The target is an EVE domain-containing protein from unclassified Candidatus Bathyarchaeota, or possibly one domain of it: MKEGEFSPMGYILRISRDEWVKQVFDLKKYYVGVRRRWEPGLTIFFARKAEKGDSFLGFGLIENVQGLEELSEEERSECEKWGWKHALNFKNVLKFEPPLPIKETLIKEVGLRGSRLHGYRLTSEQVRSILSKAEKMCNFV

The starting binder is a nanobody: QVQLVESGGGLVQAGGSLRLSCAASGSISDANLVGWYRQAPGKQRELVAAIFIGEVIIYADSVKGRFTLSRDNAKNTVYLQMNSLKPEDTAVYYCNVDRGRDYWGQGTQVTVSS

This is the structural model for those sequences.
């Protein structure tokens, strides 16, 4: 079977600015520059350095994906500024409160940190494990 | 194609209970997500409760402890037991099944009066 037919069930995407945190959790939108097979149904965990170390802020499920030609002129200009190629629109986003330290999850065993986790592919078992840990340690808000 | 038929909505007083049902025309046991969303007027649709990847049940904080999600795989049916209902629970409730393709029910109105 092709690797693409065992497509990842999710990805880690980093957020580096406060305004983009609000864009994700208030507007359910993330602009992405890394090349992946973005498609509906994928789970995205949003990562950022937080008070207790590098952490997942929450997650979302992709509802649809817009290319640059499908964006408003204002959105496209902003995407060109930051090198983004797609907009990910989520049918839901939920915050982890408190944020879930990545070191509390199986992702610590990957040995990647910071920007190296951006666009990291997740299997269904990894997605399940992160969500299970969040359910035990966090409230979903 | 999976067809979803919701039932159990209605008008209820605050503090009351309702049980929503969603019957699917196909298997839900291996879906990526099976659950409920809701949308109040003028607001975005939000996740209420769902079973992710067949095993992990997630509740939005606003309903945790009051709502219970369950399923009957033999009947391809998912249920949402809603207890201690509040006026802010008033919304259209949608069943959702995600099997790589996203399937939605027509929605069932839940109205909680004070």
């Amino acid at each position: 079977m092709k690797e693409g037919e065992f497509s990842p069930m999710g990805y880690i995407l980093r957020i580096s600015r406060d305004e983009w945190v609000k864009q994700v959790f208030d507007l359910k939108k993330y602009y992405v520059g890394v090349r992946r097979r973005w498609e509906p149904g994928l789970t995205i965990f949003f990562a950022r350095k937080a008070e207790k170390g590098d952490s997942f802020l929450g997650f979302g499920l992709i509802e649809n994906v817009q290319g640059l030609e499908e964006l408003s002129e204002e959105e496209r200009s902003e995407c060109e500024k930051w090198g983004w190629k797609h907009a990910l629109n989520f049918k839901n986003v939920l915050k982890f409160e408190p944020p879930l330290p990545i070191k509390e999850t199986l992702i610590k065993e990957v040995g990647l940190r910071g920007s190296r986790l951006h666009g990291y592919r997740l299997t269904s078992e990894q997605v399940r494990s992160i969500l299970s840990k969040a359910e035990k340690m966090c409230n979903f808000v | 194609q999976v067809q979803l038929v919701e039932s159990g909505g209605g008008l209820v007083q605050a503090g009351g209970s309702l049980r929503l049902s969603c019957a699917a025309s196909g298997s839900i046991s291996d879906a990526n997500l099976v659950g409920w969303y809701r949308q109040a007027p003028g607001k975005q649709r939000e996740l209420v409760a769902a079973i992710f990847i067949g095993e992990v049940i997630i509740y939005a904080d606003s309903v945790k402890g009051r709502f219970t999600l369950s399923r009957d795989n033999a009947k391809n049916t998912v249920y949402l037991q809603m207890n201690s209902l509040k006026p802010e629970d008033t919304a259209v409730y949608y069943c959702n099944v995600d099997r790589g393709r996203d399937y939605w029910g027509q929605g069932t109105q839940v109205t909680v009066s004070s």

Numbering runs sequentially along each chain, without an antibody scheme. The target site spans strands carrying Gly41, Thr43, Phe59, Leu61, Glu63, Lys91 and Phe140, the adjoining loop residue Pro40, and a helical stretch with Arg128, Leu131 and Ser132. All structures and outcomes come from comparing computed models, and none is measured. Mutations are always in the binder, and the starting design is the first lead.

## Trial 1

Q: What does Phe52→Tyr/Glu55→Phe/Asp98→Phe/Arg99→Leu do across CDR2 and CDR3?

A: The set is predicted to be advantageous and becomes the current lead. Tyr52 keeps its predecessor's packing on the target's Phe59, Leu61 and Leu131, and adds a hydrogen bond to Thr43. Phe55 trades a salt bridge with target Arg128 for packing on Leu131 and Ser132. Phe98 trades one with target Lys91 for packing on Leu61, Glu63 and Lys91. Position 99 has no steady contact either way. Added nonpolar burial may help, but the pose also shifts, and no single mutation can take the credit.

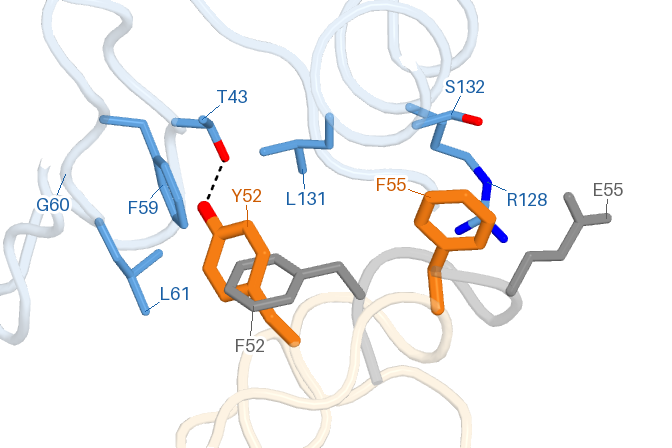
Phe52→Tyr/Glu55→Phe near target Thr43, Phe59, Arg128 and Leu131, with old side chains gray, new ones orange and target residues blue. The close-ups each come from a single predicted structure, whose polar contacts are dashed; the description keeps to bonds found in a majority of the models.

## Trial 2

Q: How do polar replacements, Phe55→Glu/Phe98→Asn, compare with the two rings?

A: They are predicted to be severely damaging. Glu55 loses the hold on the target's Leu131 and Ser132, while Asn98 only grazes Gly41 and Lys91. Neither seems able to replace a ring's broad nonpolar surface.

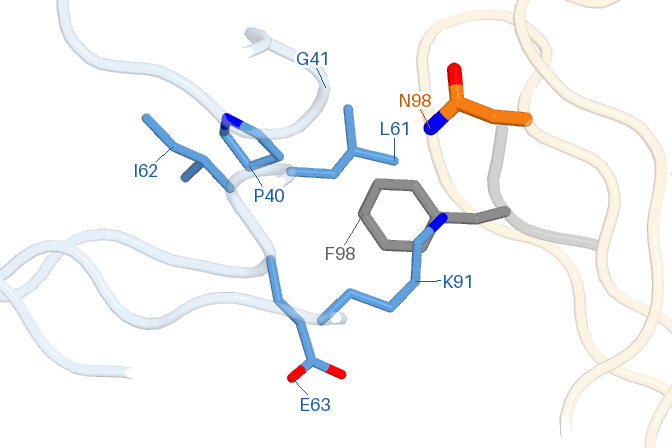
Phe98→Asn beside target Gly41, Leu61, Glu63 and Lys91.

## Trial 3

Q: What follows from Asn32→His/Tyr52→Ser/Gly54→Ser/Gly100→Ala, spanning all three CDRs?

A: The prediction is heavily damaging, with no reliable binding pose. In the lead, Asn32 hydrogen-bonds to the backbone of target Gly41 and Tyr52 covers a hydrophobic patch, while the glycines contribute little contact. Losing the ring is a plausible cause, though untested alone here.

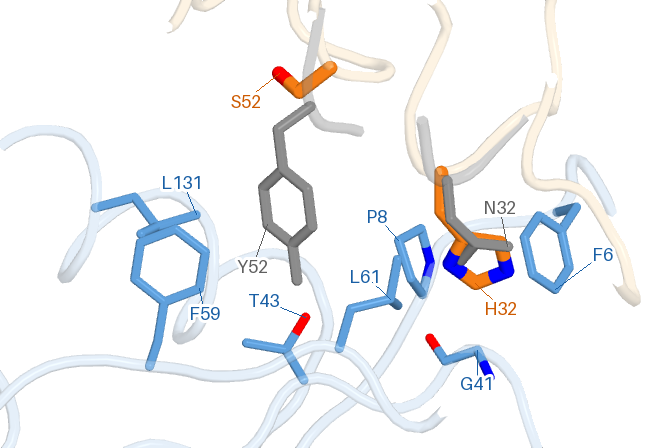
Asn32→His/Tyr52→Ser laid onto the lead's pose, near target Gly41, Thr43, Phe59 and Leu61.

## Trial 4

Q: What happens with Gly100→Leu in CDR3?

A: It is predicted to be tolerated, with essentially no change, so the lead stays. Glycine brushes the target's Pro40, and leucine merely brushes Pro40 and Gly41. Binder Leu99 picks up target Phe6, but position 100 seems too peripheral for added bulk to matter.

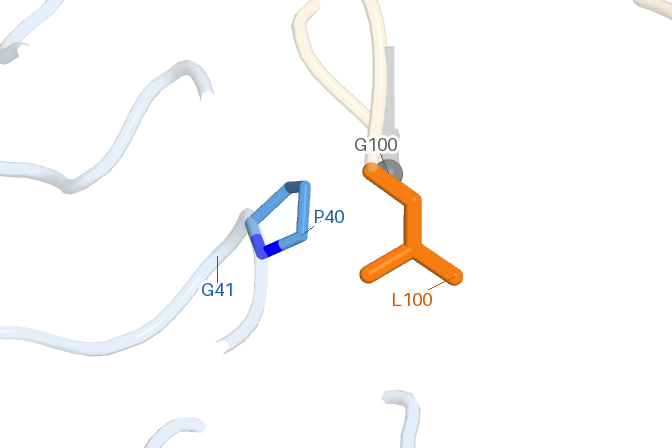
Gly100→Leu next to target Pro40 and Gly41.

## Trial 5

Q: How does the binder fare with Phe55→Tyr/Asp102→Tyr?

A: This pair is predicted to be very damaging, and its placement becomes uncertain. It adds a hydroxyl to the ring lying on target Leu131 and Ser132. It also removes Asp102, which forms a salt bridge with target Lys91 but sits near the like-charged Glu63. Either mutation could be responsible.

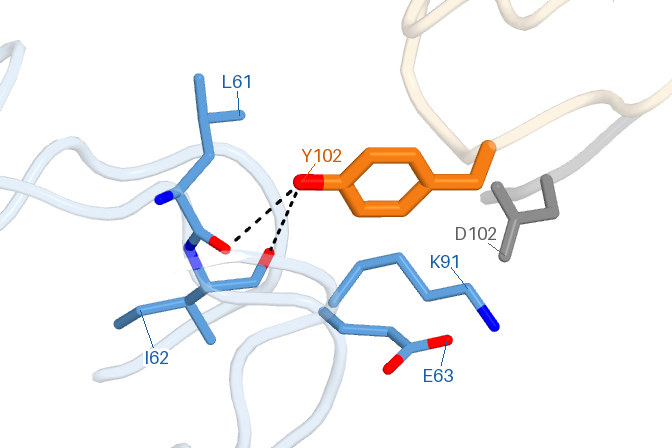
Asp102→Tyr near target Glu63 and Lys91.

## Trial 6

Q: What is the effect of Asp30→Phe/Ile53→Arg/Ile58→Thr/Phe98→Trp?

A: A strongly damaging result is predicted, without a dependable pose. In the lead, Asp30 rests on the target's Phe6, Ile53 on Pro8 and Leu131, Ile58 on Leu94, and Phe98 on Leu61, Glu63 and Lys91. Charge or polarity at nonpolar contacts could hurt, as could the larger rings.

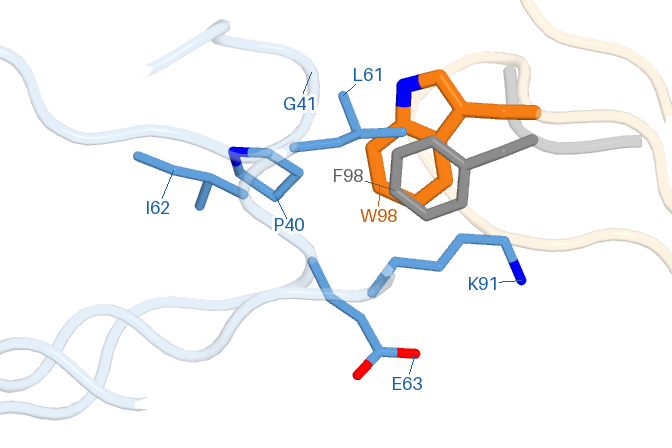
Phe98→Trp laid onto the lead's pose, among target Pro40, Leu61, Glu63 and Lys91.

## Trial 7

Q: What if Phe55→Glu/Phe98→Asp restores both original acids?

A: The reversal is predicted to be damaging. Glu55 finds no steady partner, Asp98 only skims target Gly41, and neither recovers its original salt bridge. The pose shifts, and framework Arg45 pairs with target Glu63, apparently too little to offset the lost packing.

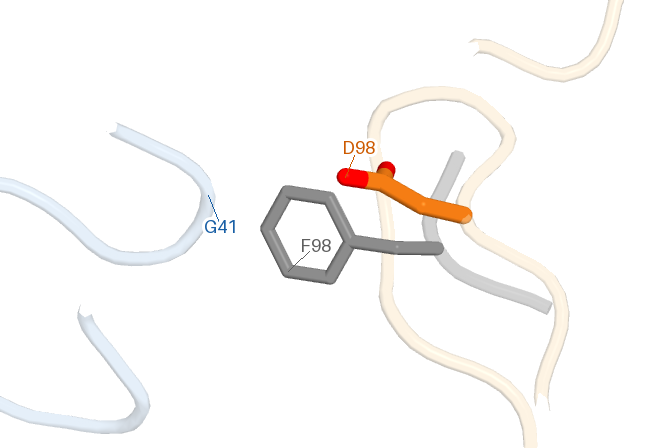
Phe98→Asp near target Gly41, with the old binder laid onto the new pose.

## Trial 8

Q: Where does Asn32→Asp/Gly54→Leu/Val56→Ala/Gly100→Gln leave the design?

A: These mutations are predicted to be highly damaging, and no convincing complex emerges. They put a charge where Asn32 meets target Gly41 and Leu61, trim Val56 where it meets target Leu131 and Phe140, and replace two flexible glycines. Their effects cannot be separated.

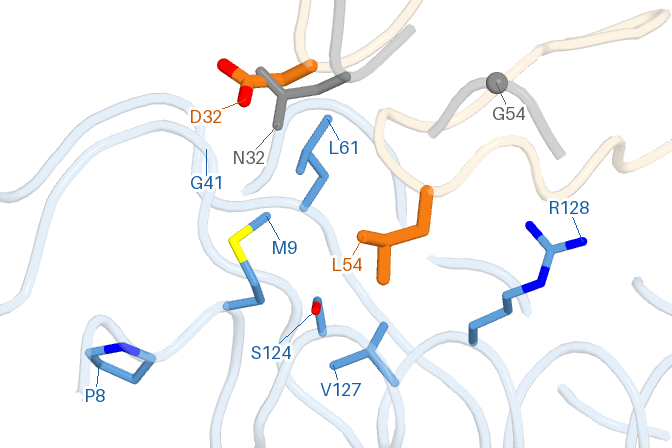
Asn32→Asp/Gly54→Leu near target Gly41, Leu61, Val127 and Arg128.

## Trial 9

Q: What does Phe55→Glu do by itself?

A: Alone, it is predicted to be damaging. Packing on the target's Leu131 and Ser132 disappears, and neighboring binder residues Ile53 and Val56 lose contacts too. This isolates a preference for phenylalanine over glutamate, probably because the ring helps seat CDR2 on the helix. Adding Asn98 in trial 2 deepens the loss, whereas adding Asp98 in trial 7 gives a broadly similar outcome to this one.

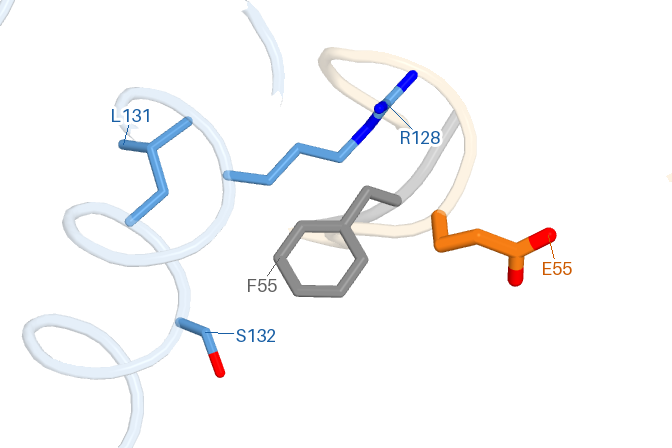
Phe55→Glu beside target Arg128, Leu131 and Ser132.

## Trial 10

Q: How do the related side chains of Tyr52→His/Asp102→Glu perform?

A: Together they are predicted to be severely damaging. Yet His52 retains the hydrogen bond to target Thr43 and most of the packing, and Glu102 retains the salt bridge to target Lys91, still close to Glu63. Binder Asp30 and Phe98 each lose a contact, but such modest changes do not explain so large a drop.

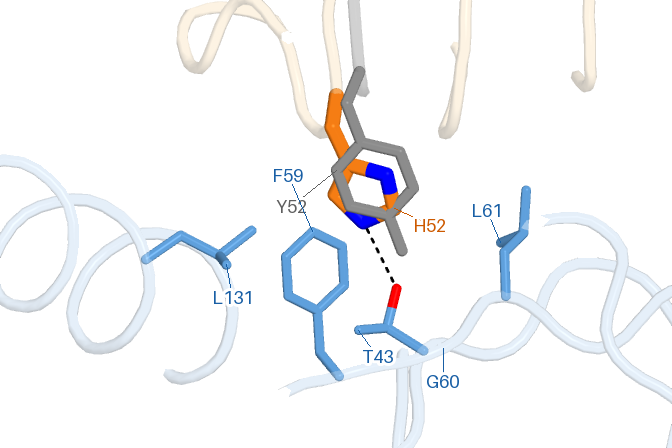
Tyr52→His among target Thr43, Phe59, Leu61 and Leu131.

## Trial 11

Q: Does swapping isomers, Ile53→Leu, matter in CDR2?

A: The swap is predicted to be advantageous and joins the current lead. Isoleucine packs against the target's Pro8 and Leu131, whereas leucine instead makes a backbone hydrogen bond with Arg128. Moving the branch away from the main chain may let the loop settle differently against the helix.

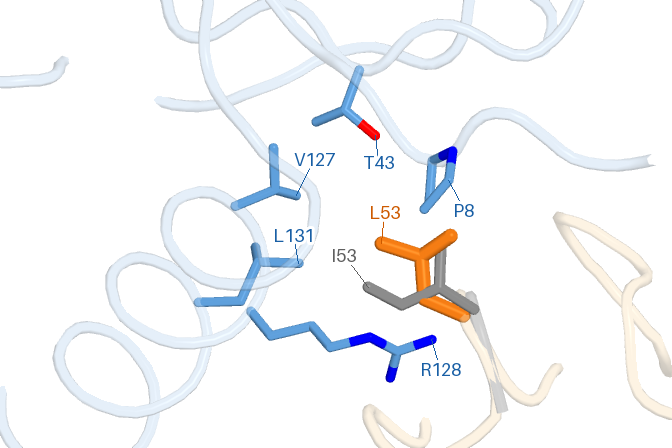
Ile53→Leu near target Pro8, Arg128 and Leu131.

## Trial 12

Q: What comes of adding a hydroxyl through Phe98→Tyr?

A: The addition is predicted to be damaging. Tyr98 stays on the target's Leu61 and Lys91 and hydrogen-bonds to the backbone of Ile62, but stops packing on Glu63. Binder Asn32 also loses packing on target Gly41. The new bond may not repay the cost of accommodating the hydroxyl.

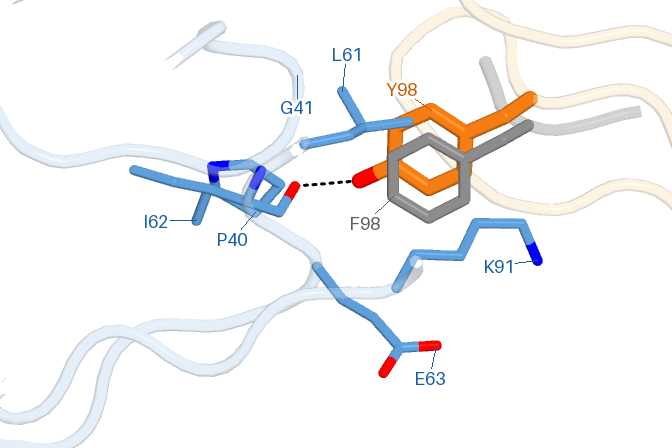
Phe98→Tyr beside target Leu61, Ile62, Glu63 and Lys91.

## Trial 13

Q: How does a compact hydrophobic residue fare in Tyr52→Val?

A: Valine is predicted to be very damaging. It touches only the target's Phe59, giving up Leu61, Leu131 and the hydrogen bond to Thr43. It is probably too short to span the patch between strands and helix.

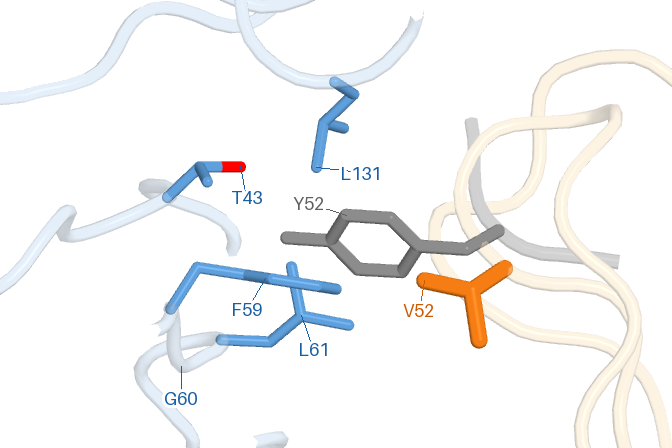
Tyr52→Val facing target Thr43, Phe59, Leu61 and Leu131.

## Trial 14

Q: What results from Tyr52→Phe/Asn96→Phe?

A: The outcome is predicted to be heavily damaging, with no trustworthy pose. The mutations remove the groups that hydrogen-bond to target Thr43 and Lys91, respectively. Since the starting design docks with Phe52, the bulky Phe96 is a reasonable suspect, but it is not tested alone.

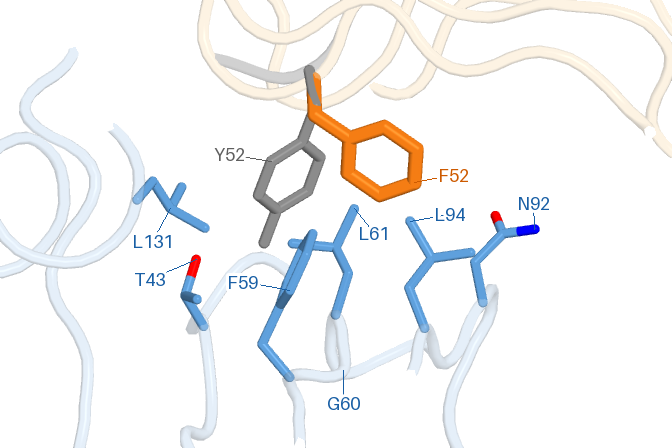
Tyr52→Phe near target Thr43, Phe59, Leu61 and Leu131.

## Trial 15

Q: How does Asn32→Thr/Asp102→Asn affect the design?

A: This pair is predicted to be advantageous, and both mutations enter the current lead. Thr32 keeps packing on target Leu61 but drops the contacts with Gly41. Neutral Asn102 replaces the salt bridge with hydrogen bonds to both target Lys91 and Glu63, and binder Phe98 gains target Pro40. Relief of repulsion from Glu63 is a plausible explanation, though the credit cannot be divided.

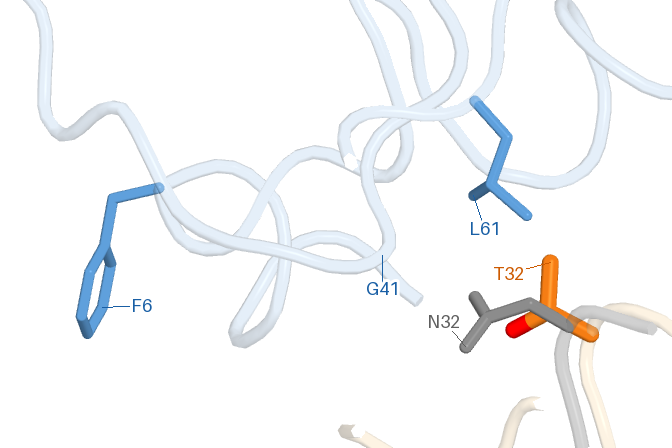
Asn32→Thr near target Phe6, Gly41 and Leu61.

## Trial 16

Q: What happens with Leu33→Ala/Tyr52→Trp/Leu53→Asn/Asn102→Gly?

A: The combination is predicted to be strongly damaging, leaving the pose unresolved. It shortens Leu33, which rests on target Leu61 and Lys91, enlarges the ring at 52, makes 53 polar and deletes the hydrogen-bonding amide at 102. Any of these could contribute.

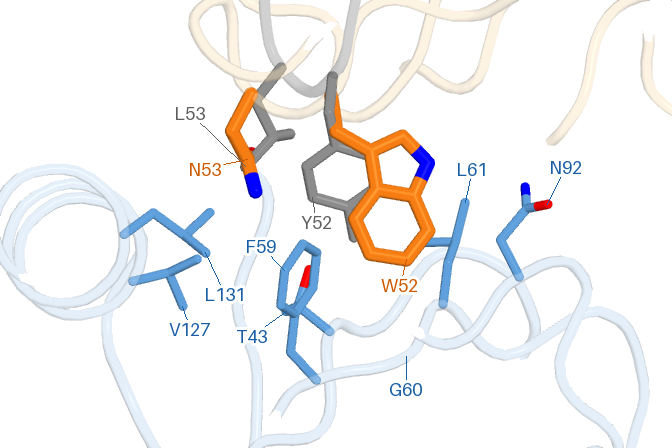
Tyr52→Trp/Leu53→Asn near target Thr43, Phe59, Val127 and Leu131.

## Trial 17

Q: What does the aliphatic side chain of Tyr52→Ile offer?

A: It is predicted to be severely damaging. Like valine, isoleucine reaches only the target's Phe59, losing Thr43, Leu61 and Leu131. Hydrophobicity alone seems insufficient without tyrosine's reach and shape.

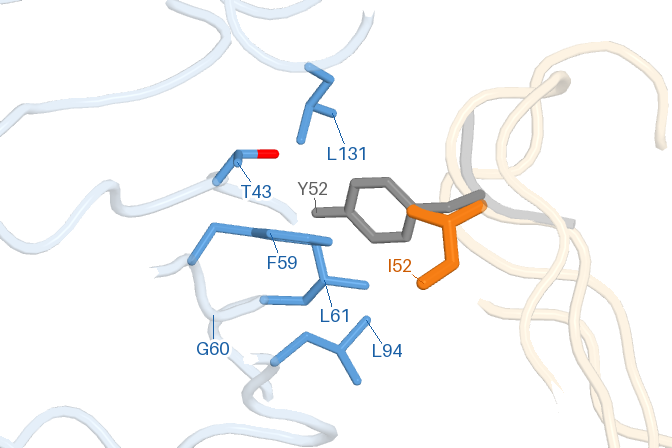
Tyr52→Ile facing target Thr43, Phe59, Leu61 and Leu131.

## The resulting design

The best design combines trials 1, 11 and 15. It has a confidently modelled interface and is predicted to be greatly improved over the start: QVQLVESGGGLVQAGGSLRLSCAASGSISDATLVGWYRQAPGKQRELVAAIYLGFVIIYADSVKGRFTLSRDNAKNTVYLQMNSLKPEDTAVYYCNVFLGRNYWGQGTQVTVSS

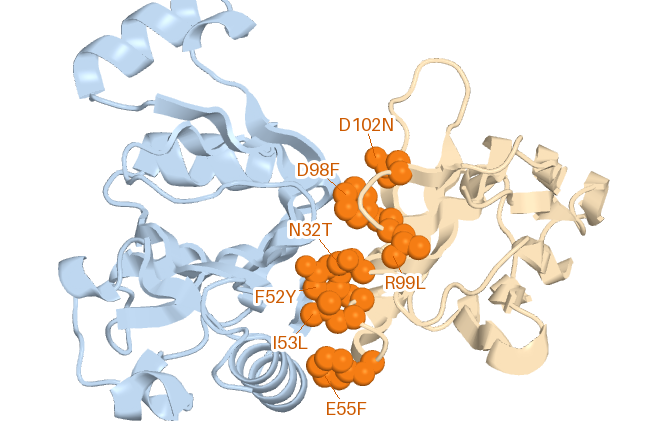
The whole final complex, with the target pale blue, the binder pale orange and side chains that differ from the start as orange spheres.

## What this target wants

The predictions favor aromatic packing at three binder positions. Tyr52 spans the target's Phe59, Leu61 and Leu131 while hydrogen-bonding to Thr43. Phe55 lies on the helix, finally against target Arg128 and Ser132. Phe98 covers target Pro40, Leu61, Glu63 and Lys91. Beside them, leucine is preferred to isoleucine at binder position 53.

Around the target's Lys91, the favored design offers neutral hydrogen-bonding groups: Tyr37, Asn96 and Asn102, the last also satisfying target Glu63. Binder Thr32 and Leu33 pack on target Leu61, Val56 on Leu131 and Phe140, and Ile58 on Leu94, although their individual contributions are untested.

The clearest things to avoid in the binder are valine or isoleucine at 52, glutamate at 55 and tyrosine at 98, while leucine at 100 brings no predicted gain. An extra hydrogen bond or salt bridge does not ensure improvement here, especially when it costs packing.